Interviewer: The target is a cytochrome c domain-containing protein from Xanthomonadaceae.

Target sequence: MRRQHRRLMLWGILATTLLLFGCTPDATPNMRASKQAELGKVLFFDSSLSLDRQVSCATCHVAAKSFTDGRPVSVGVHGRSGTRNAPGLPEVRLYSELFWDGRERKLDAAVLQPLTNPKEMGNSGLYSLLDQINTQDRYKSLAQESFGVASLNEERLGIAIEAYLRSLPMPATRYDLSVTTPSLLSEEEAAGLALFRGKAACAGCHTLAGTPAALTDQLYHHTGVGFEQVAGDVAGMLRRLDDAKRQGQPIGDVVLSDADVAELGRFAVTRRPLDLGAFRTPTLRNVALTAPYMHDGSIATLREAVEREIYYRSLSRGMAINLTVTEQQQLIAFLGTFTTADSQAN

Starting minibinder: SEDAEVRQFLEDILDNAEEVLQEYLDLIMAGNAPESELAKLMLDFLILMGLVDLIMEKPPDFTPETVRDIEERAAAARRLGREIAAL

Co-folded model of the target and the binder:
């Protein structure tokens, strides 16, 4: 009787332990997304995933720099320079079309393009990269936890990196908080808001709508930056773009490899005349911290970026937009209110 | 030789510019167009004509006939744009 009680107790403990270890329920959608983001984070910081084994996603998207790199253009494998400014990453969820030219609509597809771009991570294709990933015990374990399969394919690789990017915090800006607490804006900043909505006409493209404000209209506009480069050899740029497409080159490879073709902007995707030299309206979230500016990083300071935008808007409207020195200072001060609290912690 | 791809692009720009002017005129003749819609169409026209100017500053190896045809179309579009702006 007492020997059978100890045997039942041992079987009860073993059965409970086996049920806890061997019969876990399927992960909930939130737990599965959390595991996918955990895998995506490991992939994001893994520099061994590049051709030279020295470049990761985090090389161009530095967390301490609001996921930018502080450079005019990104620098990839073998020190190769791209042609485009590295945007912040938390904000990519705000866009319906991705990259400066809008060449990709899906974030899980967009995150794969840097892996094979010769100016970024430089792999010749995803097959050998996936073979390398799938031979590693840590990735096998993470893939099993994330997808129920101890391997990654192209689809699961994209989903994991996307899940990490969507897990990044996107806190309110000081402007967002000021909507219900106006005293968070100084008098100078409040005057800058009035200019932003009115005389400077910034709100037409950088919408203040939303909670939090998106600060982009999701459309494509001209700033005049790069037009002189386009004017130099439009015929040559068109021929090079057409040749690359006939050779089956991805648009992303062409625009990051050819600085002149890169200035065609949205046109490289749509071939519409009005899209020539047009670029996606960037969000202004953390804009004061993410120098340099424009699609090519050619404008070093926020003051210069504002001056360029006002100059181009004056020309394109046929009406002068005249800001005094004080008004420019007020506008720049207001742009500083698009700063998030977490970016100041770094 | 003539660069057929660039010639076709210039013709597409001019086709678009002419369409924009026609839409502008149609809206004026209807008498109820929003001022912002008319301003957008005029901006679009000016951008398209600016692209023609950029390309024609350093044209490809066009025949004299092709150059004349492009320049004549552009001049006609600019004349119409000025006439419409005077309304």
């Amino acid at each position: 009787m007492r020997r059978q009680h100890r045997r039942l107790m041992l079987w009860g403990i073993l059965a409970t332990t086996l049920l806890l270890f061997g019969c876990t329920p399927d992960a909930t959608p939130n737990m599965r997304a959390s595991k996918q983001a955990e895998l995506g984070k490991v992939l994001f910081f893994d520099s061994s995933l590049s051709l030279d084994r020295q470049v990761s996603c985090a090389t161009c998207h530095v967390a301490a720099k609001s996921f930018t790199d502080g450079r005019p253009v990104s620098v990839g494998v073998h020190g190769r320079s791209g042609t485009r400014n590295a945007p912040g990453l938390p904000e990519v969820r705000l866009y319906s079309e991705l990259f400066w030219d809008g060449r990709e609509r899906k974030l899980d597809a967009a995150v794969l393009q840097p892996l094979t771009n010769p100016k970024e991570m430089g792999n010749s294709g995803l097959y050998s990269l996936l073979d390398q990933i799938n031979t590693q015990d840590r990735y096998k374990s993470l893939a099993q936890e994330s997808f129920g399969v101890a391997s990654l394919n192209e689809e699961r690789l994209g989903i994991a990196i996307e899940a990490y990017l969507r897990s990044l915090p996107m806190p309110a800006t000081r402007y967002d908080l000021s909507v219900t607490t106006p005293s968070l804006l100084s008098e100078e900043e409040a005057a800058g808001l009035a200019l932003f909505r009115g005389k400077a006409a910034c709100a037409g493209c950088h919408t203040l709508a939303g909670t939090p404000a998106a600060l982009t209209d999701q459309l494509y506009h001209h700033t005049g930056v790069g037009f002189e480069q386009v004017a130099g050899d439009v015929a040559g740029m068109l021929r090079r773009l057409d040749d690359a497409k006939r050779q089956g080159q991805p648009i992303g490879d062409v625009v990051l490899s050819d600085a002149d073709v890169a200035e065609l902007g949205r046109f490289a995707v749509t071939r519409r005349p009005l899209d020539l030299g047009a670029f996606r309206t960037p969000t202004l979230r953390n804009v004061a911290l993410t120098a340099p500016y424009m699609h090519d990083g050619s404008i070093a300071t926020l003051r210069e970026a504002v001056e360029r935008e006002i100059y181009y808007r004056s020309l394109s409207r046929g009406m002068a937009i005249n800001l005094t020195v004080t008004e420019q200072q007020q506008l720049i001060a207001f742009l500083g209110t698009f700063t998030t609290a977490d970016s100041q912690a770094n | 030789s003539e660069d057929a791809e660039v010639r076709q692009f210039l013709e597409d720009i001019l086709d678009n510019a002419e369409e924009v002017l026609q839409e502008y005129l149609d809206l004026i003749m209807a008498g109820n167009a929003p001022e912002s819609e008319l301003a957008k169409l005029m901006l679009d026209f000016l951008i398209l004509m600016g692209l023609v100017d950029l390309i024609m500053e350093k044209p490809p190896d066009f025949t004299p006939e092709t150059v004349r045809d492009i320049e004549e179309r552009a001049a006609a579009a600019r004349r119409l744009g000025r006439e419409i702006a005077a309304l």

All structures and binding outcomes here are computed predictions, with no measurements behind them.

Is I55W+K58N predicted to strengthen or weaken binding?

Designer: It is predicted to weaken it greatly. In the binder's second helix, Ile55 rests against target Val234, while Lys58 has no steady partner. The variant cannot be placed reliably on the target. Tryptophan may be too bulky, but this trial doesn't separate the changes.

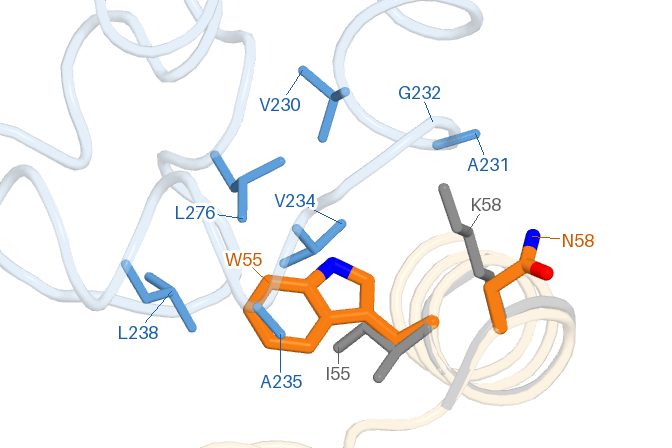
I55W+K58N overlaid on the parent's pose near target Ala231 and Val234, with old side chains gray, new ones orange and target residues blue. Throughout, dashed lines are the polar contacts of just the one model drawn; a bond that most other predictions lack is treated as absent in the text.

Interviewer: Does D44I hurt or help?

Designer: It hurts predicted binding badly. Binder Asp44 lies against target Leu274, and isoleucine leaves no dependable binding arrangement. That contact doesn't explain the loss, since a hydrophobic side chain would seem to suit leucine.

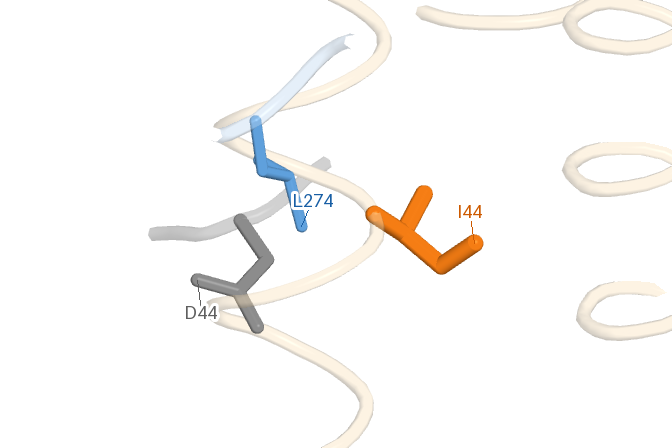
D44I overlaid on the parent's pose beside target Leu274.

Interviewer: Does L46N improve complementarity?

Designer: Yes, modelled binding improves greatly, and this becomes the parent sequence. Binder Leu46 has no stable contact, whereas asparagine's amide hydrogen-bonds to the backbone of target Ser316. Elsewhere, binder Glu5 gains a salt bridge to target Arg239, and binder Asn16 meets target Pro273 and hydrogen-bonds to the Leu274 backbone, so the benefit may be spread across the interface.

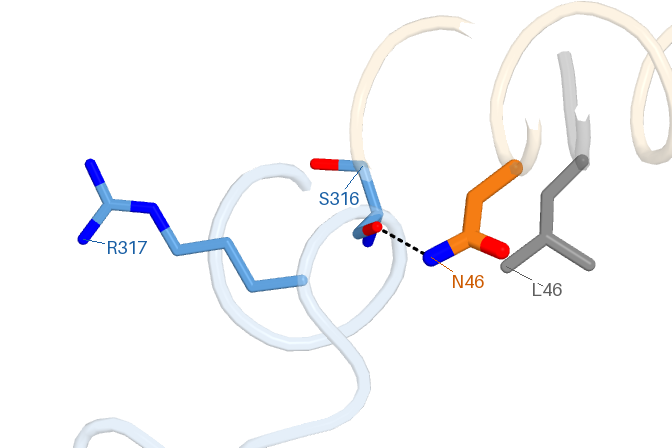
L46N beside target Ser316 and Arg317.

Interviewer: How does I47F+P59H affect affinity?

Designer: Predicted affinity increases, and both changes carry forward. Phenylalanine keeps isoleucine's contacts with target His222 and Leu274 and adds Phe227. In a binder loop, histidine replaces an unengaged proline and hydrogen-bonds to the backbone of target Ala231. Binder Lys58 gains a salt bridge to target Glu228, although binder Leu43 and Asn46 let go of target Ser316. Neither change can take sole credit.

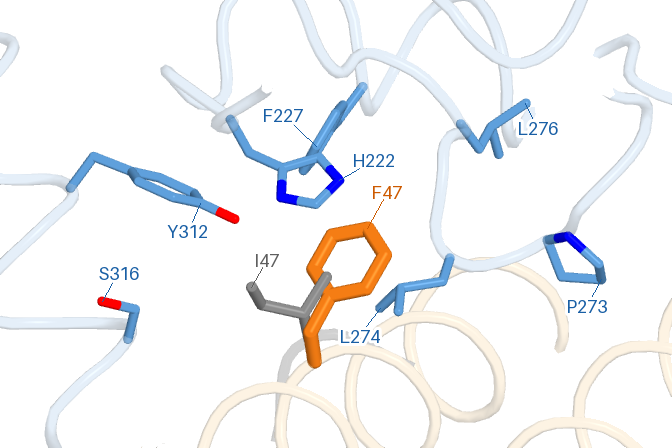
I47F among target His222, Phe227 and Leu274.

Interviewer: Would E2S+D44Y be a gain or a loss?

Designer: A large predicted loss, with no convincing bound structure. Serine removes the charge that pairs binder Glu2 with target Arg239, and tyrosine puts a large ring where binder Asp44 meets target Leu274. Given D44I, I suspect position 44, though either change could contribute.

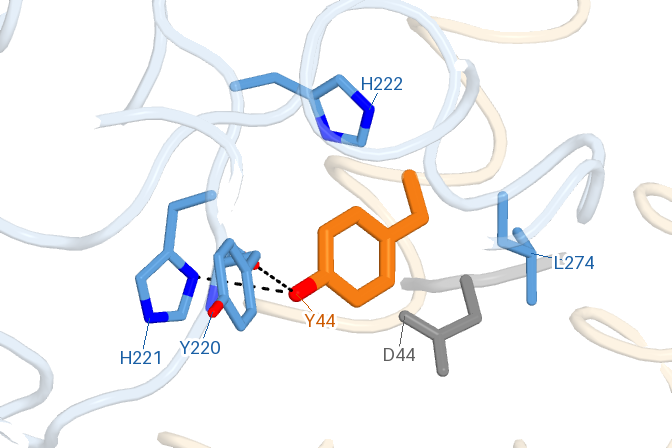
D44Y near target His221, His222 and Leu274.

Interviewer: I need a binder at least as good as the parent sequence. Does E5K+I55M clear that bar?

Designer: Yes, it is predicted to match it, though the parent stays. Lysine gives up binder Glu5's salt bridge to target Arg239 and only grazes Asp242. Methionine leans on target Val234, where isoleucine meets Ala231. The changes may each be tolerated, or may offset one another.

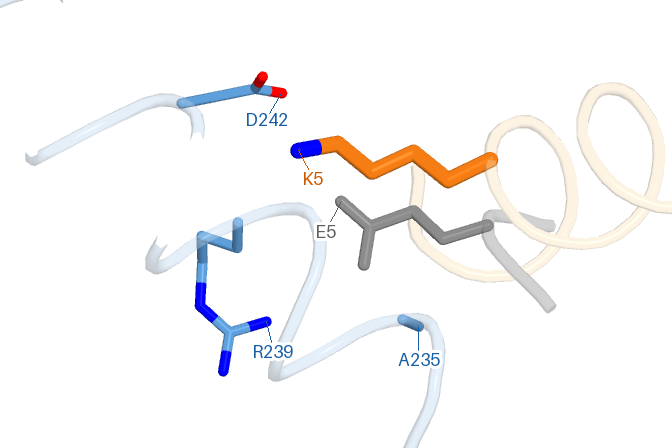
E5K near target Arg239 and Asp242.

Interviewer: Should E5R alone strengthen or weaken binding?

Designer: Neither; predicted binding stays about the same, and the change isn't kept. Arginine trades glutamate's salt bridge with target Arg239 for one with Asp242, but sits near the target's positive Arg246. This mixed patch seems to accommodate either charge.

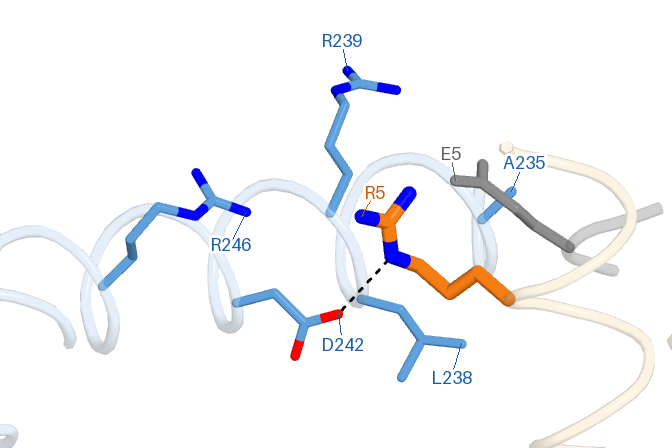
E5R among target Arg239, Asp242 and Arg246.

Interviewer: Does L43E+F62L hurt or help?

Designer: It helps predicted binding and becomes the parent sequence. Binder Leu43 rests on target Arg317, while glutamate only brushes Ser316 and Arg317. Binder loop position 62 has no steady contact before or after. An acid near arginine is plausibly favorable, but these contacts don't clearly explain the gain or assign it to either change.

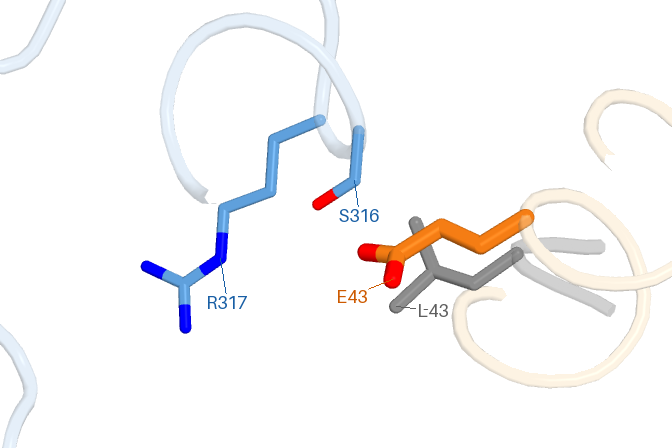
L43E beside target Ser316 and Arg317.

Interviewer: Does F9R+L54P improve the fit?

Designer: No, computed binding worsens sharply, and no reliable placement remains. Binder Phe9 nestles among target Val234, Leu238, Phe267 and Leu276, and binder Leu54 covers target Phe227 and Ala231. Arginine brings charge to a hydrophobic patch, and proline tends to disrupt helices, so either could be responsible.

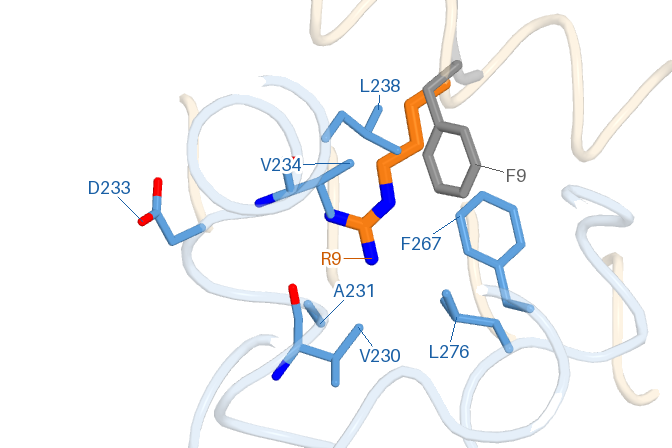
F9R overlaid on the parent's pose near target Val234, Leu238, Phe267 and Leu276.

Interviewer: What does F47A do to affinity?

Designer: Predicted affinity decreases. Binder Phe47 spans target His222, Phe227 and Leu274, whereas alanine scarcely reaches His222 and Tyr312. A methyl group probably leaves this space underfilled. Binder Glu43 gains a salt bridge to target Arg313, and binder Asn46 recovers its hydrogen bond, apparently without making up the difference.

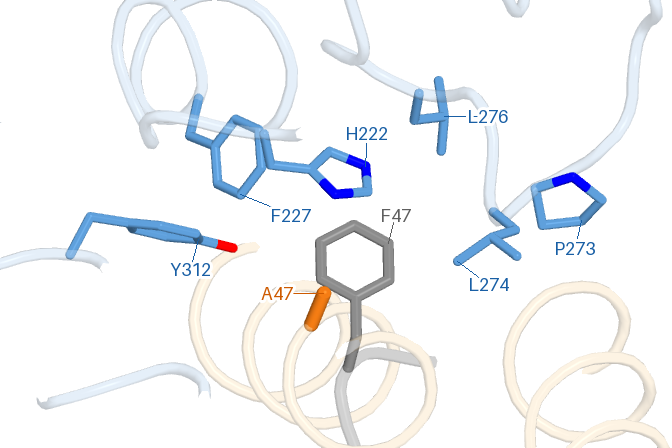
F47A among target His222, Phe227, Leu274 and Tyr312.

Interviewer: Would F9V be a gain or a loss?

Designer: Neither one, in the prediction, so the parent sequence stands. Valine keeps target Val234 but loses phenylalanine's reach to Leu238, Phe267 and Leu276. Despite its broad contact, the ring appears dispensable when a smaller hydrophobic group replaces it.

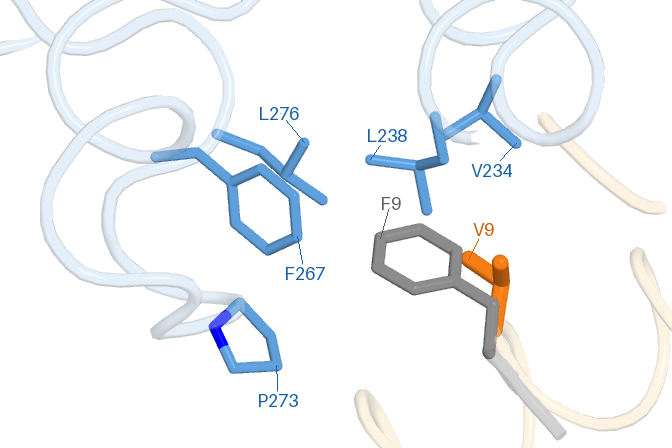
F9V near target Val234, Leu238, Phe267 and Leu276.

Interviewer: Is N16Y+K58M at least as good as the parent sequence?

Designer: No, its predicted binding falls short. Tyrosine stays against target Pro273 but exchanges binder Asn16's hydrogen bond to the target Leu274 backbone for one to Arg272. Methionine preserves binder Lys58's contacts with target Ala231 and Gly232 but cannot form its salt bridge to Glu228. Either lost polar interaction might matter.

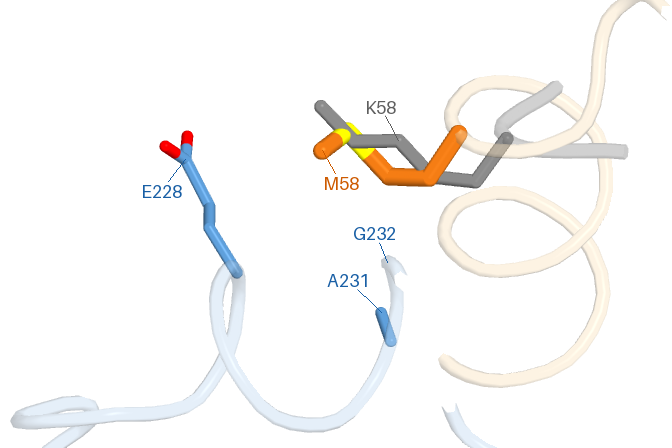
K58M beside target Glu228, Ala231 and Gly232.

Interviewer: Is D44P+L48H expected to strengthen or weaken binding?

Designer: It is expected to weaken it greatly. Proline retains little of binder Asp44's contact with target Leu274. Histidine still meets Leu274 but loses leucine's contact with target Pro273, and binder Asn16 loses its hydrogen bond. Proline may distort the second helix, and polar histidine may suit this hydrophobic surface poorly.

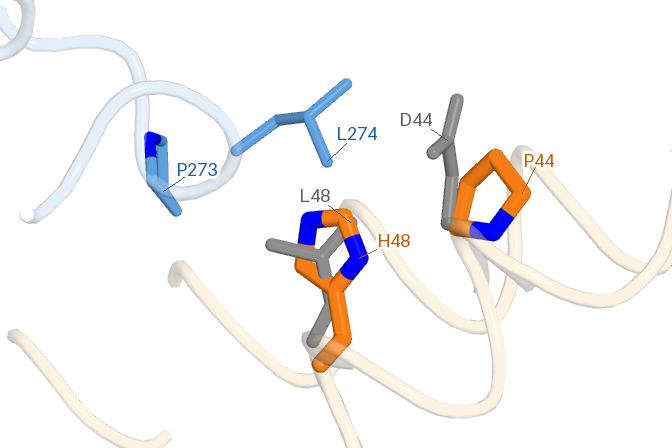
D44P+L48H beside target Pro273 and Leu274.

Interviewer: Does F9V+F47I hurt or help?

Designer: It helps modelled binding, and both changes are kept. Binder Val9 again touches only target Val234. Binder Ile47 holds target His222 and trades Phe227 and Leu274 for Ser316. Binder Ile13 reaches target Leu276, while binder Glu2 and Glu43 gain salt bridges to target Arg239 and Arg313, respectively. Since F9V alone is neutral on the same parent, restoring isoleucine probably drives the gain, perhaps in concert with valine.

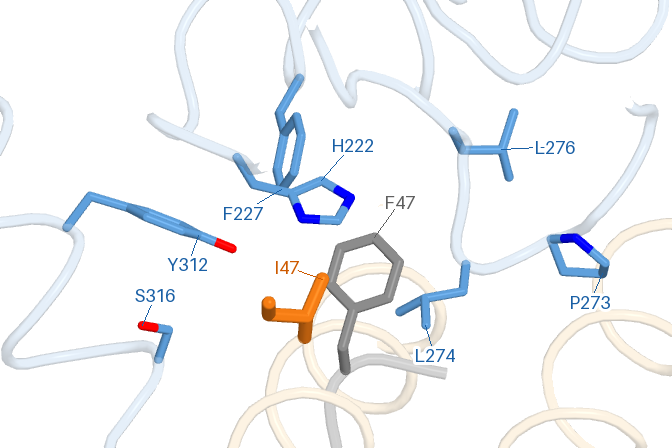
F47I among target His222, Phe227, Leu274 and Ser316.

Interviewer: Does N16Q+H59N improve complementarity?

Designer: No, predicted binding is essentially unchanged, and the parent sequence stays. Glutamine preserves binder Asn16's hydrogen bond to the backbone of target Leu274, and asparagine preserves binder His59's to that of target Ala231. Keeping those bonds may matter more than which side chains supply them.

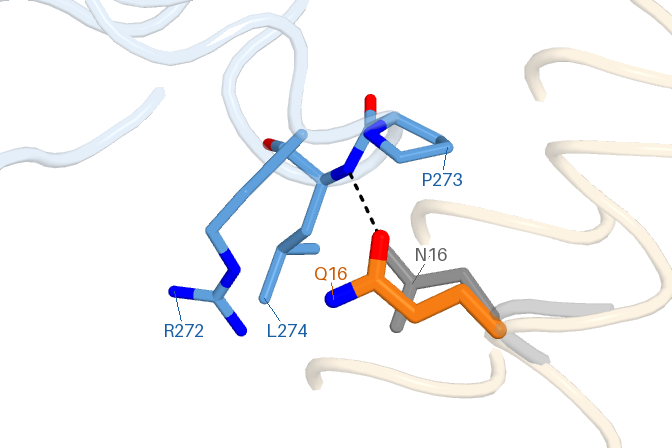
N16Q beside target Arg272, Pro273 and Leu274.

Interviewer: Which design ranks best overall?

Designer: The one carrying F9V+L43E+L46N+P59H+F62L, predicted to bind far better than the start, with a confidently modelled interface.

Its sequence: SEDAEVRQVLEDILDNAEEVLQEYLDLIMAGNAPESELAKLMEDFNILMGLVDLIMEKHPDLTPETVRDIEERAAAARRLGREIAAL

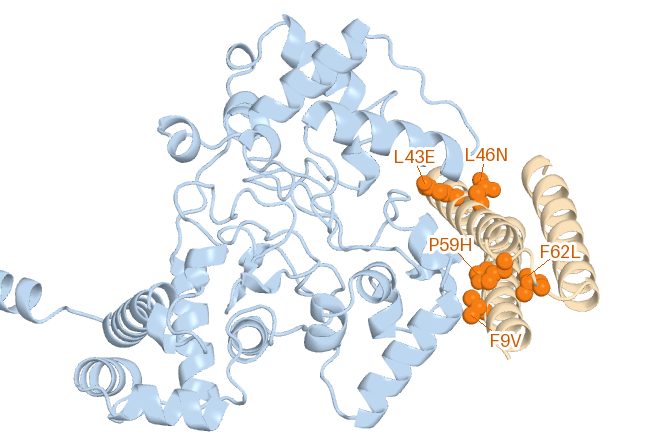
The whole final complex, with the target pale blue, the binder pale orange and side chains that differ from the start as orange spheres.

Interviewer: What does this target want from a binder?

Designer: The predictions favor a hydrophobic center with polar edges. Binder Ile13, Leu48, Leu51, Leu54 and Ile55 together cover target Phe227, Ala231, Pro273, Leu274 and Leu276. Binder position 47 wants more bulk than alanine, with isoleucine apparently preferred to phenylalanine in the final setting, while position 9 accepts valine or phenylalanine.

Around that center, the favored design has side chains at binder positions 16, 46 and 59 that hydrogen-bond to the target backbone, with the clearest support for Asn46. Binder Glu43 ends up pairing with target Arg313 and Arg317, and binder Lys58 with target Glu228. Binder Glu2 and Glu5 pair with target Arg239, though position 5 tolerates either charge.

The predictions also favor keeping binder Asp44. Less certainly, because these come from paired changes, they argue against proline in the second helix, arginine at 9, histidine at 48 and tryptophan at 55.